# Mutational analysis of a minibinder against CsbD

The target is the general stress protein CsbD, a small bacterial protein.

Target sequence: MAELTITKEDWERLKLKVERKYRELSEEDLAYKPGEEEELITRLMTRLKRNREYVVFTLEKGLVNIDNNRL

Starting sequence of the 93-residue minibinder: SRLARRLMRALSRSVRAAVRRRGREDPSVDRRLLHDFLFPKLHILIARHVRRAGGLTPRVLRQALAIIPRREAAVYRAYRRMARENRRIQGLQ

The site on CsbD comprises a polar loop, Lys49, Arg50 and Asn51, and the helix that follows it. This helix presents Tyr54, Phe57 and Val64 among the charged side chains of Glu53, Glu60 and Lys61. All structures and binding effects described here are computed, not measured.

In the starting binder, helix 2 meets the target helix through Leu33, Asp36 and Phe37. Helix 3 runs toward the target loop, touching CsbD through Met82, Glu85, Asn86, Ile89 and Gln90. Each design is made from, and compared with, the best one so far, called the template.

## 1. Position 82

Leucine in place of the binder's Met82 is expected to reduce affinity. The methionine, on helix 3, lies against target Glu53 and Tyr54, whereas the leucine design has no reliable placement on CsbD. A shorter, branched side chain may follow this surface less well than flexible methionine.

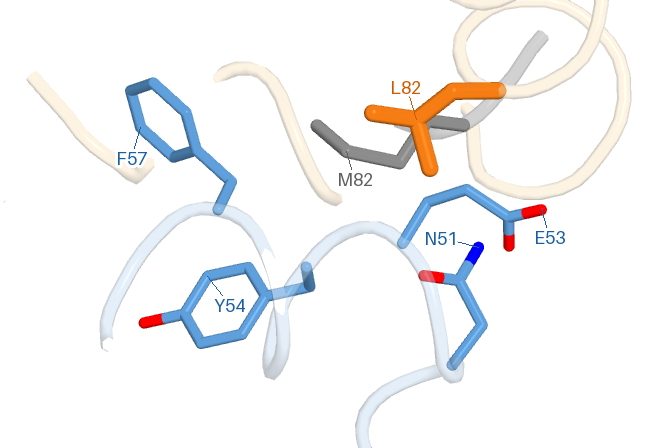
Leucine in place of Met82, with the old side chain gray, the new one orange, and target Asn51, Glu53, Tyr54 and Phe57 blue. Here and below, any dashes link polar atoms that lie close in one sampled model; the text follows the consensus of the predictions, so the two can differ.

## 2. Position 86

With serine in place of Asn86, predicted affinity decreases. The binder's asparagine rests on target Arg50 and hydrogen-bonds to the backbone of target Asn51. Serine is also polar but may be too short to reach that backbone, and the design's bound position is uncertain.

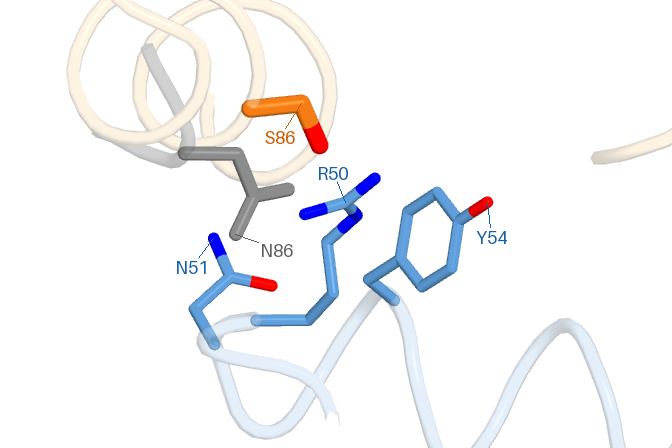
Serine in place of Asn86, with target Arg50, Asn51 and Tyr54.

## 3. Position 90

Isoleucine in place of Gln90 is expected to hurt. Near the end of binder helix 3, the glutamine lies along target Lys49 and Arg50. No dependable complex emerges with isoleucine, whose branched hydrocarbon probably suits this charged loop less well.

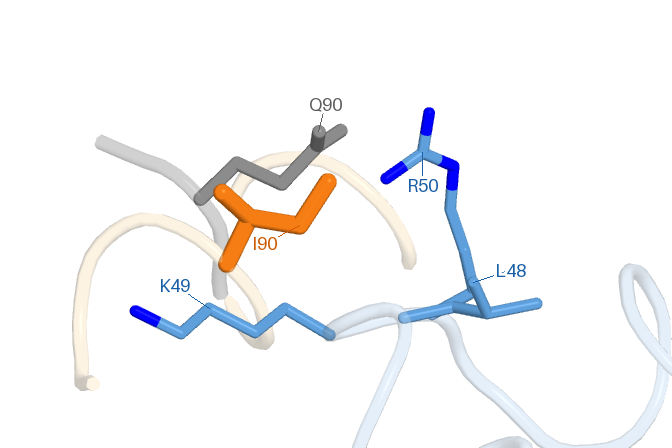
Isoleucine in place of Gln90, overlaid on the earlier pose beside target Leu48, Lys49 and Arg50.

## 4. Position 45

With glutamate in place of Leu45 on binder helix 2, the modelled interface improves. Neither residue touches the target consistently, and binder Ile89 loses its contact with target Lys49, so the contacts do not explain the gain. This design becomes the template.

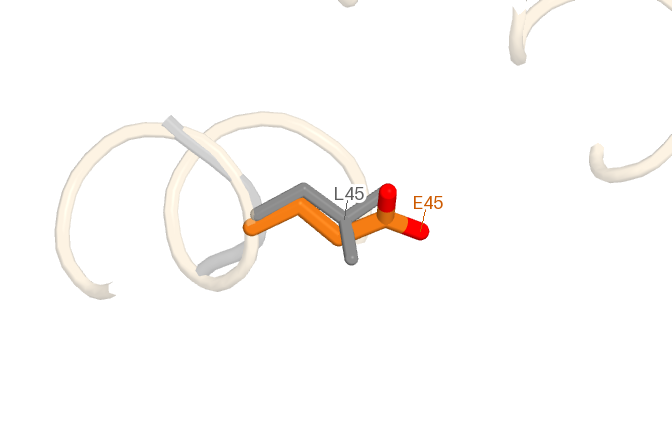
Glutamate in place of Leu45, with the old binder overlaid on the new pose and no target residue near enough to draw.

## 5. Positions 85 and 90

Arginines in place of both Glu85 and Gln90 are expected to reduce affinity. In the template, Glu85 sits near the like charge of target Glu53, and Gln90 touches target Arg50. Reversing the charge at 85 might seem attractive, yet the design has no well-defined binding mode. Added positive charge beside a basic loop could be responsible, although the two mutations cannot be judged separately.

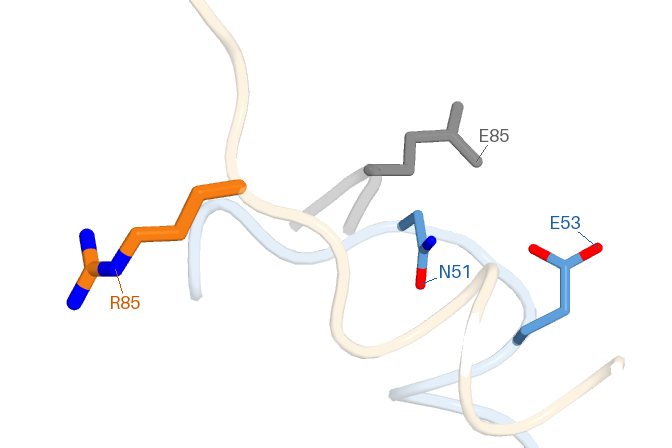
Arginine in place of Glu85, overlaid on the earlier pose beside target Asn51 and Glu53.

## 6. Positions 37 and 41

With arginine in place of Phe37 and isoleucine in place of Lys41, predicted affinity decreases sharply. On the template's helix 2, Phe37 meets target Phe57, while Lys41 lies against target Glu60 and forms a salt bridge with it. The design gives up both an aromatic ring and a complementary charge, and cannot be placed with confidence. Either loss could matter.

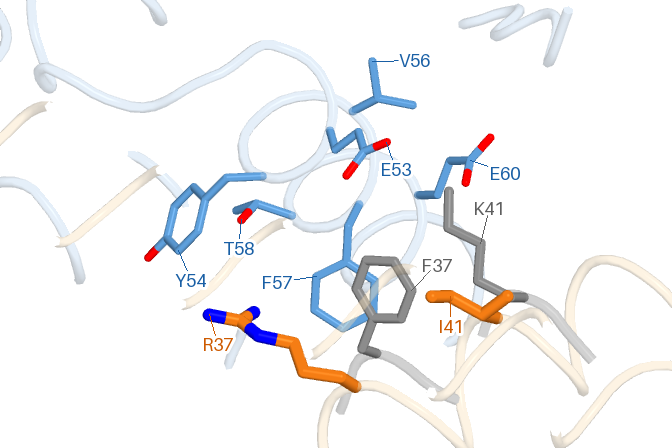
Arginine in place of Phe37 and isoleucine in place of Lys41, with target residues including Glu53, Tyr54, Phe57 and Glu60.

## 7. Position 90

Tyrosine in place of Gln90 is expected to hurt greatly. The binder's glutamine touches target Arg50, but no convincing arrangement is found for the tyrosine design. A rigid ring, even with a polar tip, seems a poor substitute for a slender amide.

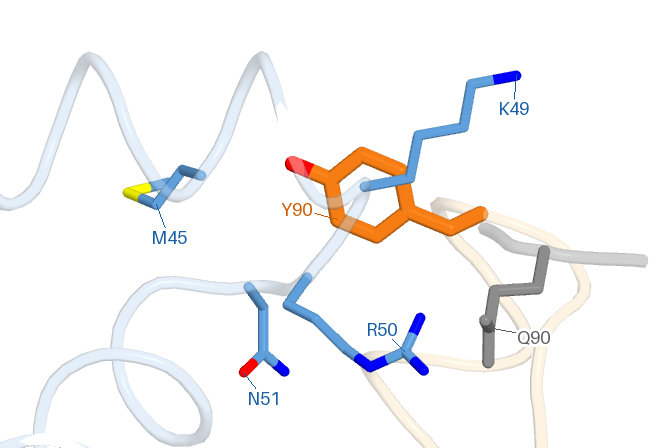
Tyrosine in place of Gln90, with target Met45, Lys49, Arg50 and Asn51.

## 8. Position 41

With isoleucine in place of Lys41 as the only mutation, the modelled interface deteriorates severely. Isoleucine cannot reproduce the salt bridge to target Glu60, and the binder's position becomes uncertain. This mutation is sufficient for a loss like that of design 6, which leaves the effect of arginine at 37 unresolved.

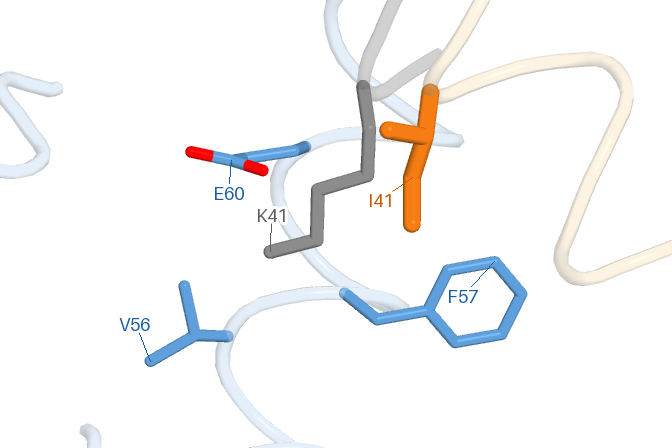
Isoleucine in place of Lys41, with target Val56, Phe57 and Glu60.

## 9. Position 39

Arginine in place of Phe39 leaves predicted affinity about the same. The phenylalanine, on binder helix 2, touches target Val64, whereas arginine finds no lasting partner. The binder shifts, bringing its Ile89 and Gln90 against target Lys49, while its Pro40 leaves target Lys61 and its Lys41 leaves target Glu60. Gains and losses may cancel, and the Glu60 salt bridge appears dispensable in this arrangement. The mutation is not carried forward.

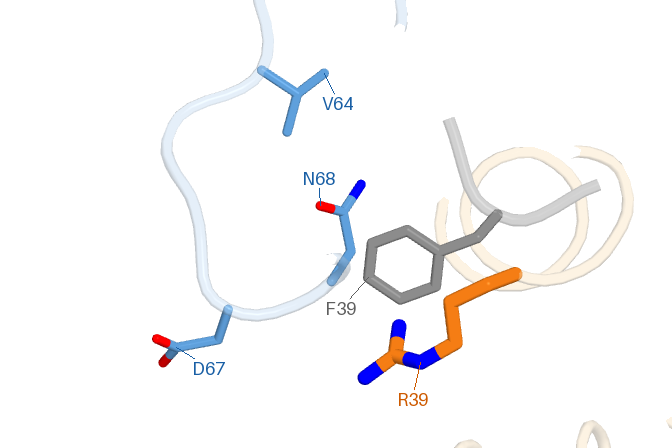
Arginine in place of Phe39, with target Val64, Asp67 and Asn68.

## 10. Position 90

Glutamate in place of Gln90 is expected to reduce affinity substantially. An acid of glutamine's size looks like a natural partner for target Arg50, which the glutamine touches, yet no trustworthy complex results. The contacts offer no explanation, though the replacements tried here together suggest a preference for the neutral amide.

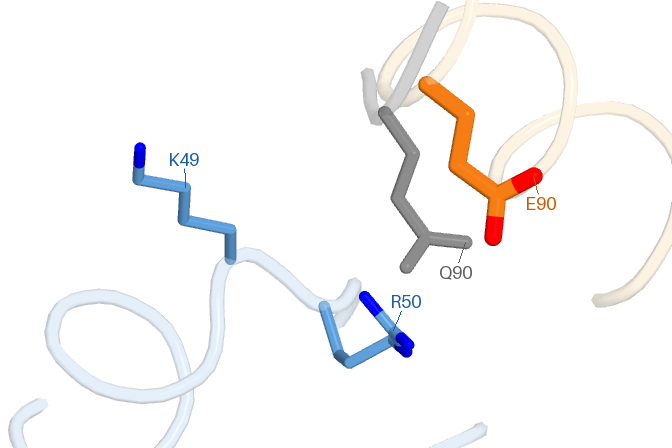
Glutamate in place of Gln90, with target Lys49 and Arg50.

## 11. Position 41

With threonine in place of Lys41, predicted affinity decreases steeply. Short and uncharged, threonine cannot replace lysine's salt bridge to target Glu60, and the design finds no settled position. Since polar threonine fares like nonpolar isoleucine, lysine's length or charge probably matters, or the binder helix may tolerate their shared β-branching poorly at this position.

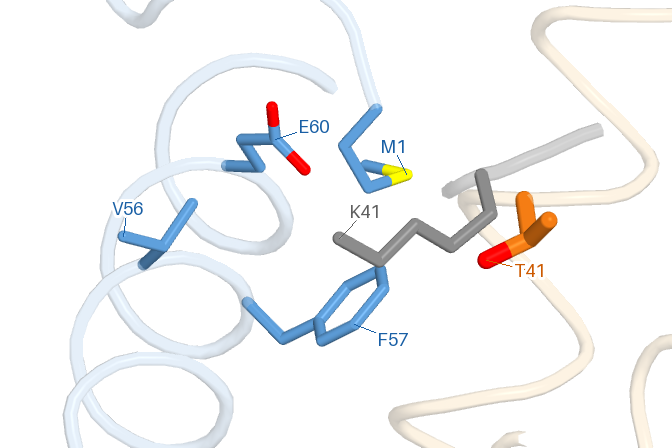
Threonine in place of Lys41, with target Met1, Val56, Phe57 and Glu60.

## 12. Positions 51 and 78

Alanine in place of the binder's Arg51, together with arginine in place of its Ala78, is expected to enhance affinity greatly. Position 51, on helix 2, has no stable target contact before or after. On helix 3, Ala78 also has none, but Arg78 reaches target Glu53, lying against it and forming a salt bridge.

The binder shifts as well: its Ile89 and Gln90 gain target Lys49, while its Pro40 and Lys41 part from target Lys61 and Glu60. The new charge pair is a plausible source of the gain, but neither mutation is tested alone. Both join Glu45 in the template.

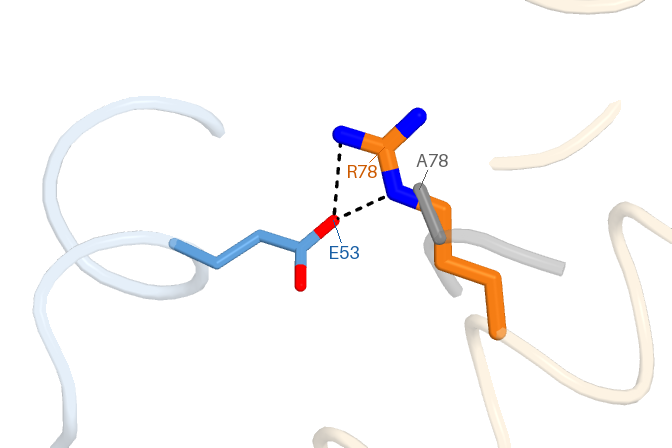
Arginine in place of Ala78, with target Glu53.

## 13. Position 85

With threonine in place of Glu85, the modelled interface deteriorates markedly. In the current template, Glu85 rests against target Asn51 and hydrogen-bonds to it. The threonine design yields no reliable bound structure. Loss of the carboxylate may be responsible, as may threonine's weaker tendency to form a helix.

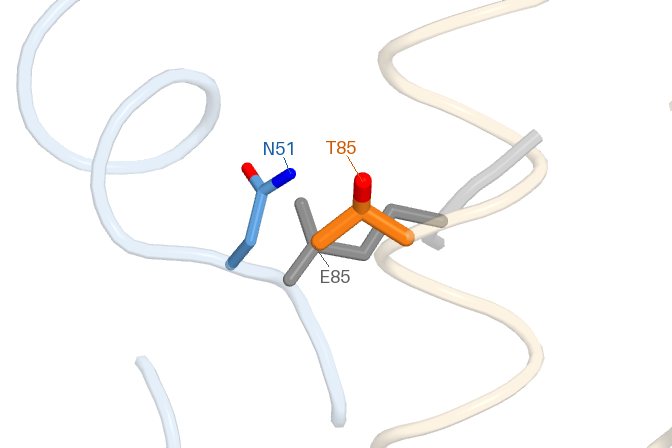
Threonine in place of Glu85, with target Asn51.

## 14. Position 85

Glycine in place of Glu85 is expected to hurt severely. Where glutamate hydrogen-bonds to target Asn51, glycine only grazes it, and binder Arg78 also loses its close packing against target Glu53. Removing the side chain takes away a negative charge and may loosen helix 3.

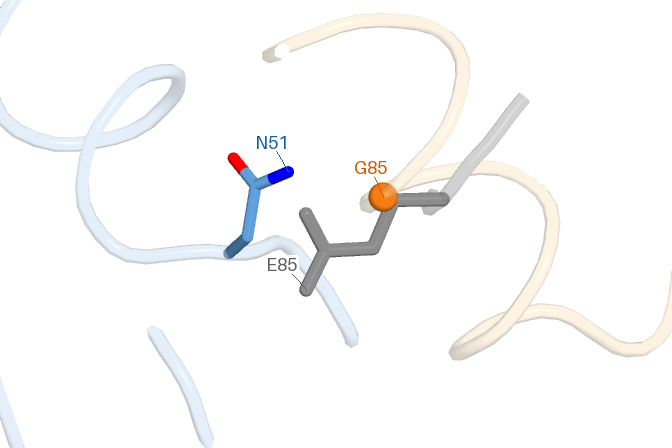
Glycine in place of Glu85, with target Asn51.

## 15. Position 86

With tryptophan in place of Asn86, predicted affinity decreases greatly. The template's asparagine fits against target Arg50 and Asn51 and hydrogen-bonds to the latter's backbone; with tryptophan, the binding mode is unresolved. As both a smaller and a much larger residue are unfavorable, the loop appears to select for asparagine's size and bonding geometry.

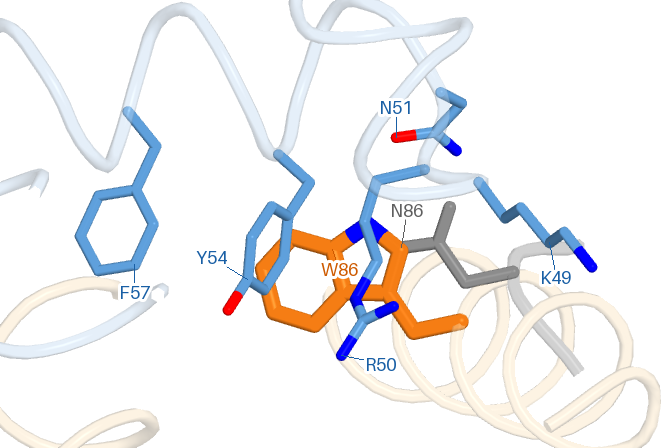
Tryptophan in place of Asn86, overlaid on the earlier pose with target residues including Arg50, Asn51 and Tyr54.

## 16. Position 40

Valine in place of Pro40 is expected to help greatly. The template's proline makes no persistent target contact, whereas valine settles against target Phe57, Glu60 and Lys61. Nearby, binder Lys41 gains salt bridges to target Glu53 and Glu60, and binder His43 meets target Val64. Some packing is lost, that of binder Arg78 on target Glu53 and of binder Gln90 on target Lys49.

Valine probably supplies a nonpolar surface suited to the aromatic ring and the hydrocarbon stems of its charged neighbors. It also provides the backbone NH that proline lacks, which may regularize helix 2. This design becomes the template.

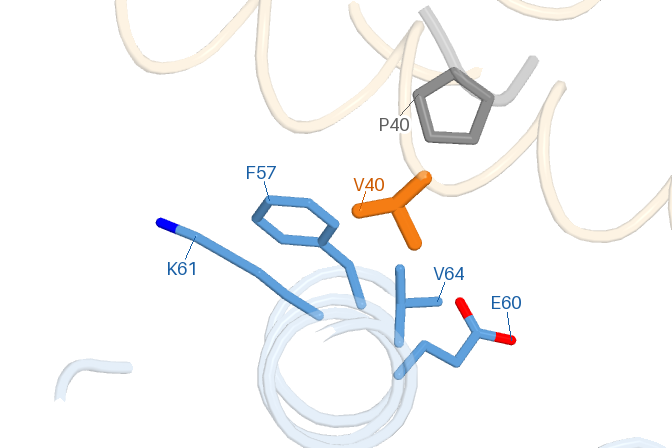
Valine in place of Pro40, with target Phe57, Glu60, Lys61 and Val64.

## 17. Position 85

With aspartate in place of Glu85, predicted affinity is essentially unchanged. The shorter acid loses the hydrogen bond to target Asn51 and scarcely reaches that residue. Set beside threonine and glycine, this suggests that negative charge matters more than the bond itself, although those mutations are made on an earlier template. Glu85 is retained.

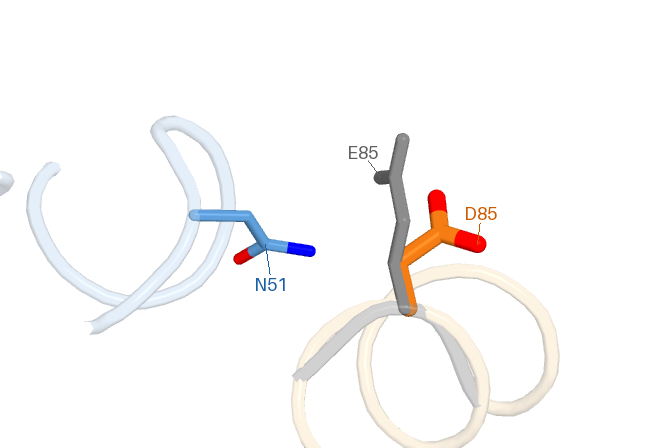
Aspartate in place of Glu85, with target Asn51.

## 18. Positions 82 and 89

With glutamine in place of Met82 and valine in place of Ile89, the modelled interface deteriorates sharply. Glutamine keeps methionine's contact with target Glu53, but not its packing on Tyr54 or its backbone hydrogen bond to Asn51. Valine loses isoleucine's hold on target Lys49 and Asn51.

The binder shifts, and its Leu33, Asp36 and Phe37 separate from target Phe57, Lys61 and Glu53, respectively. New contacts with target Val64 and Leu71 apparently do not compensate. Both mutations reduce the nonpolar surface of helix 3, and either could be responsible. Neither is kept.

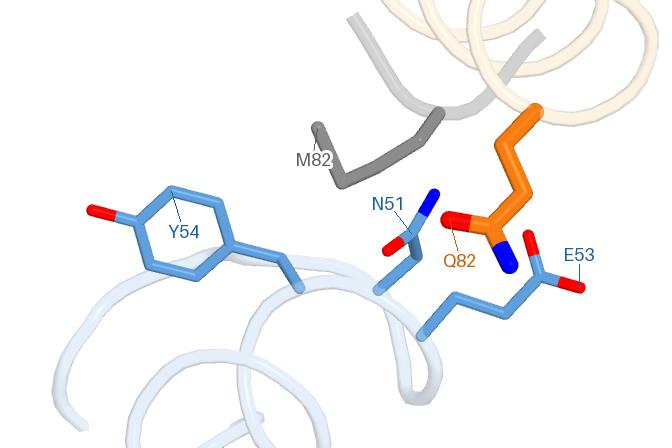
Glutamine in place of Met82, with target Asn51, Glu53 and Tyr54.

## The resulting binder and what CsbD favors

The best overall is design 16, with a predicted affinity far above that of the starting binder and a confidently modelled interface. It carries valine in place of Pro40, glutamate in place of Leu45, alanine in place of Arg51 and arginine in place of Ala78.

Final sequence: SRLARRLMRALSRSVRAAVRRRGREDPSVDRRLLHDFLFVKLHIEIARHVARAGGLTPRVLRQALAIIPRREAAVYRRYRRMARENRRIQGLQ

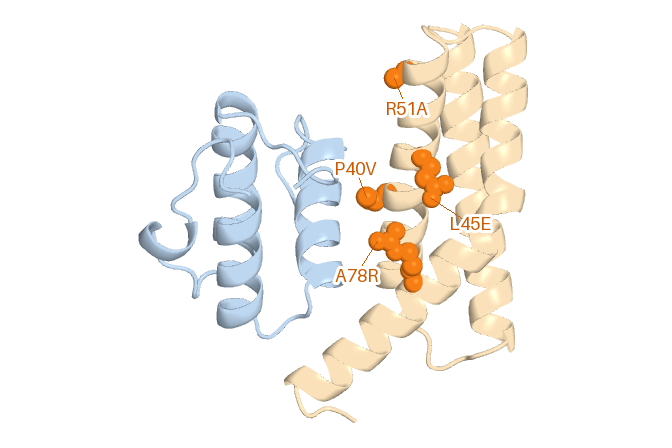
The final complex, with the target pale blue, the binder pale orange and the side chains that differ from the start as orange spheres.

On binder helix 2, the predictions favor a nonpolar patch bordered by complementary charges. Leu33, Phe37 and Val40 cover target Phe57, while Asp36 pairs with target Lys61 and Lys41 with target Glu53 and Glu60. Support from single mutations is strongest for valine at 40 and lysine at 41.

On helix 3, they favor a long positive side chain at 78 facing target Glu53, methionine at 82 against target Tyr54, and an acid at 85. Neutral amides at 86 and 90 and isoleucine at 89 fit the target loop, although the evidence for 78 and 89 comes only from paired mutations.

The models argue against proline at binder position 40, uncharged β-branched residues at 41, removal of the acid at 85, and a smaller or much bulkier residue at 86. They also disfavor every replacement tried for Gln90, even one whose charge seems to complement the target.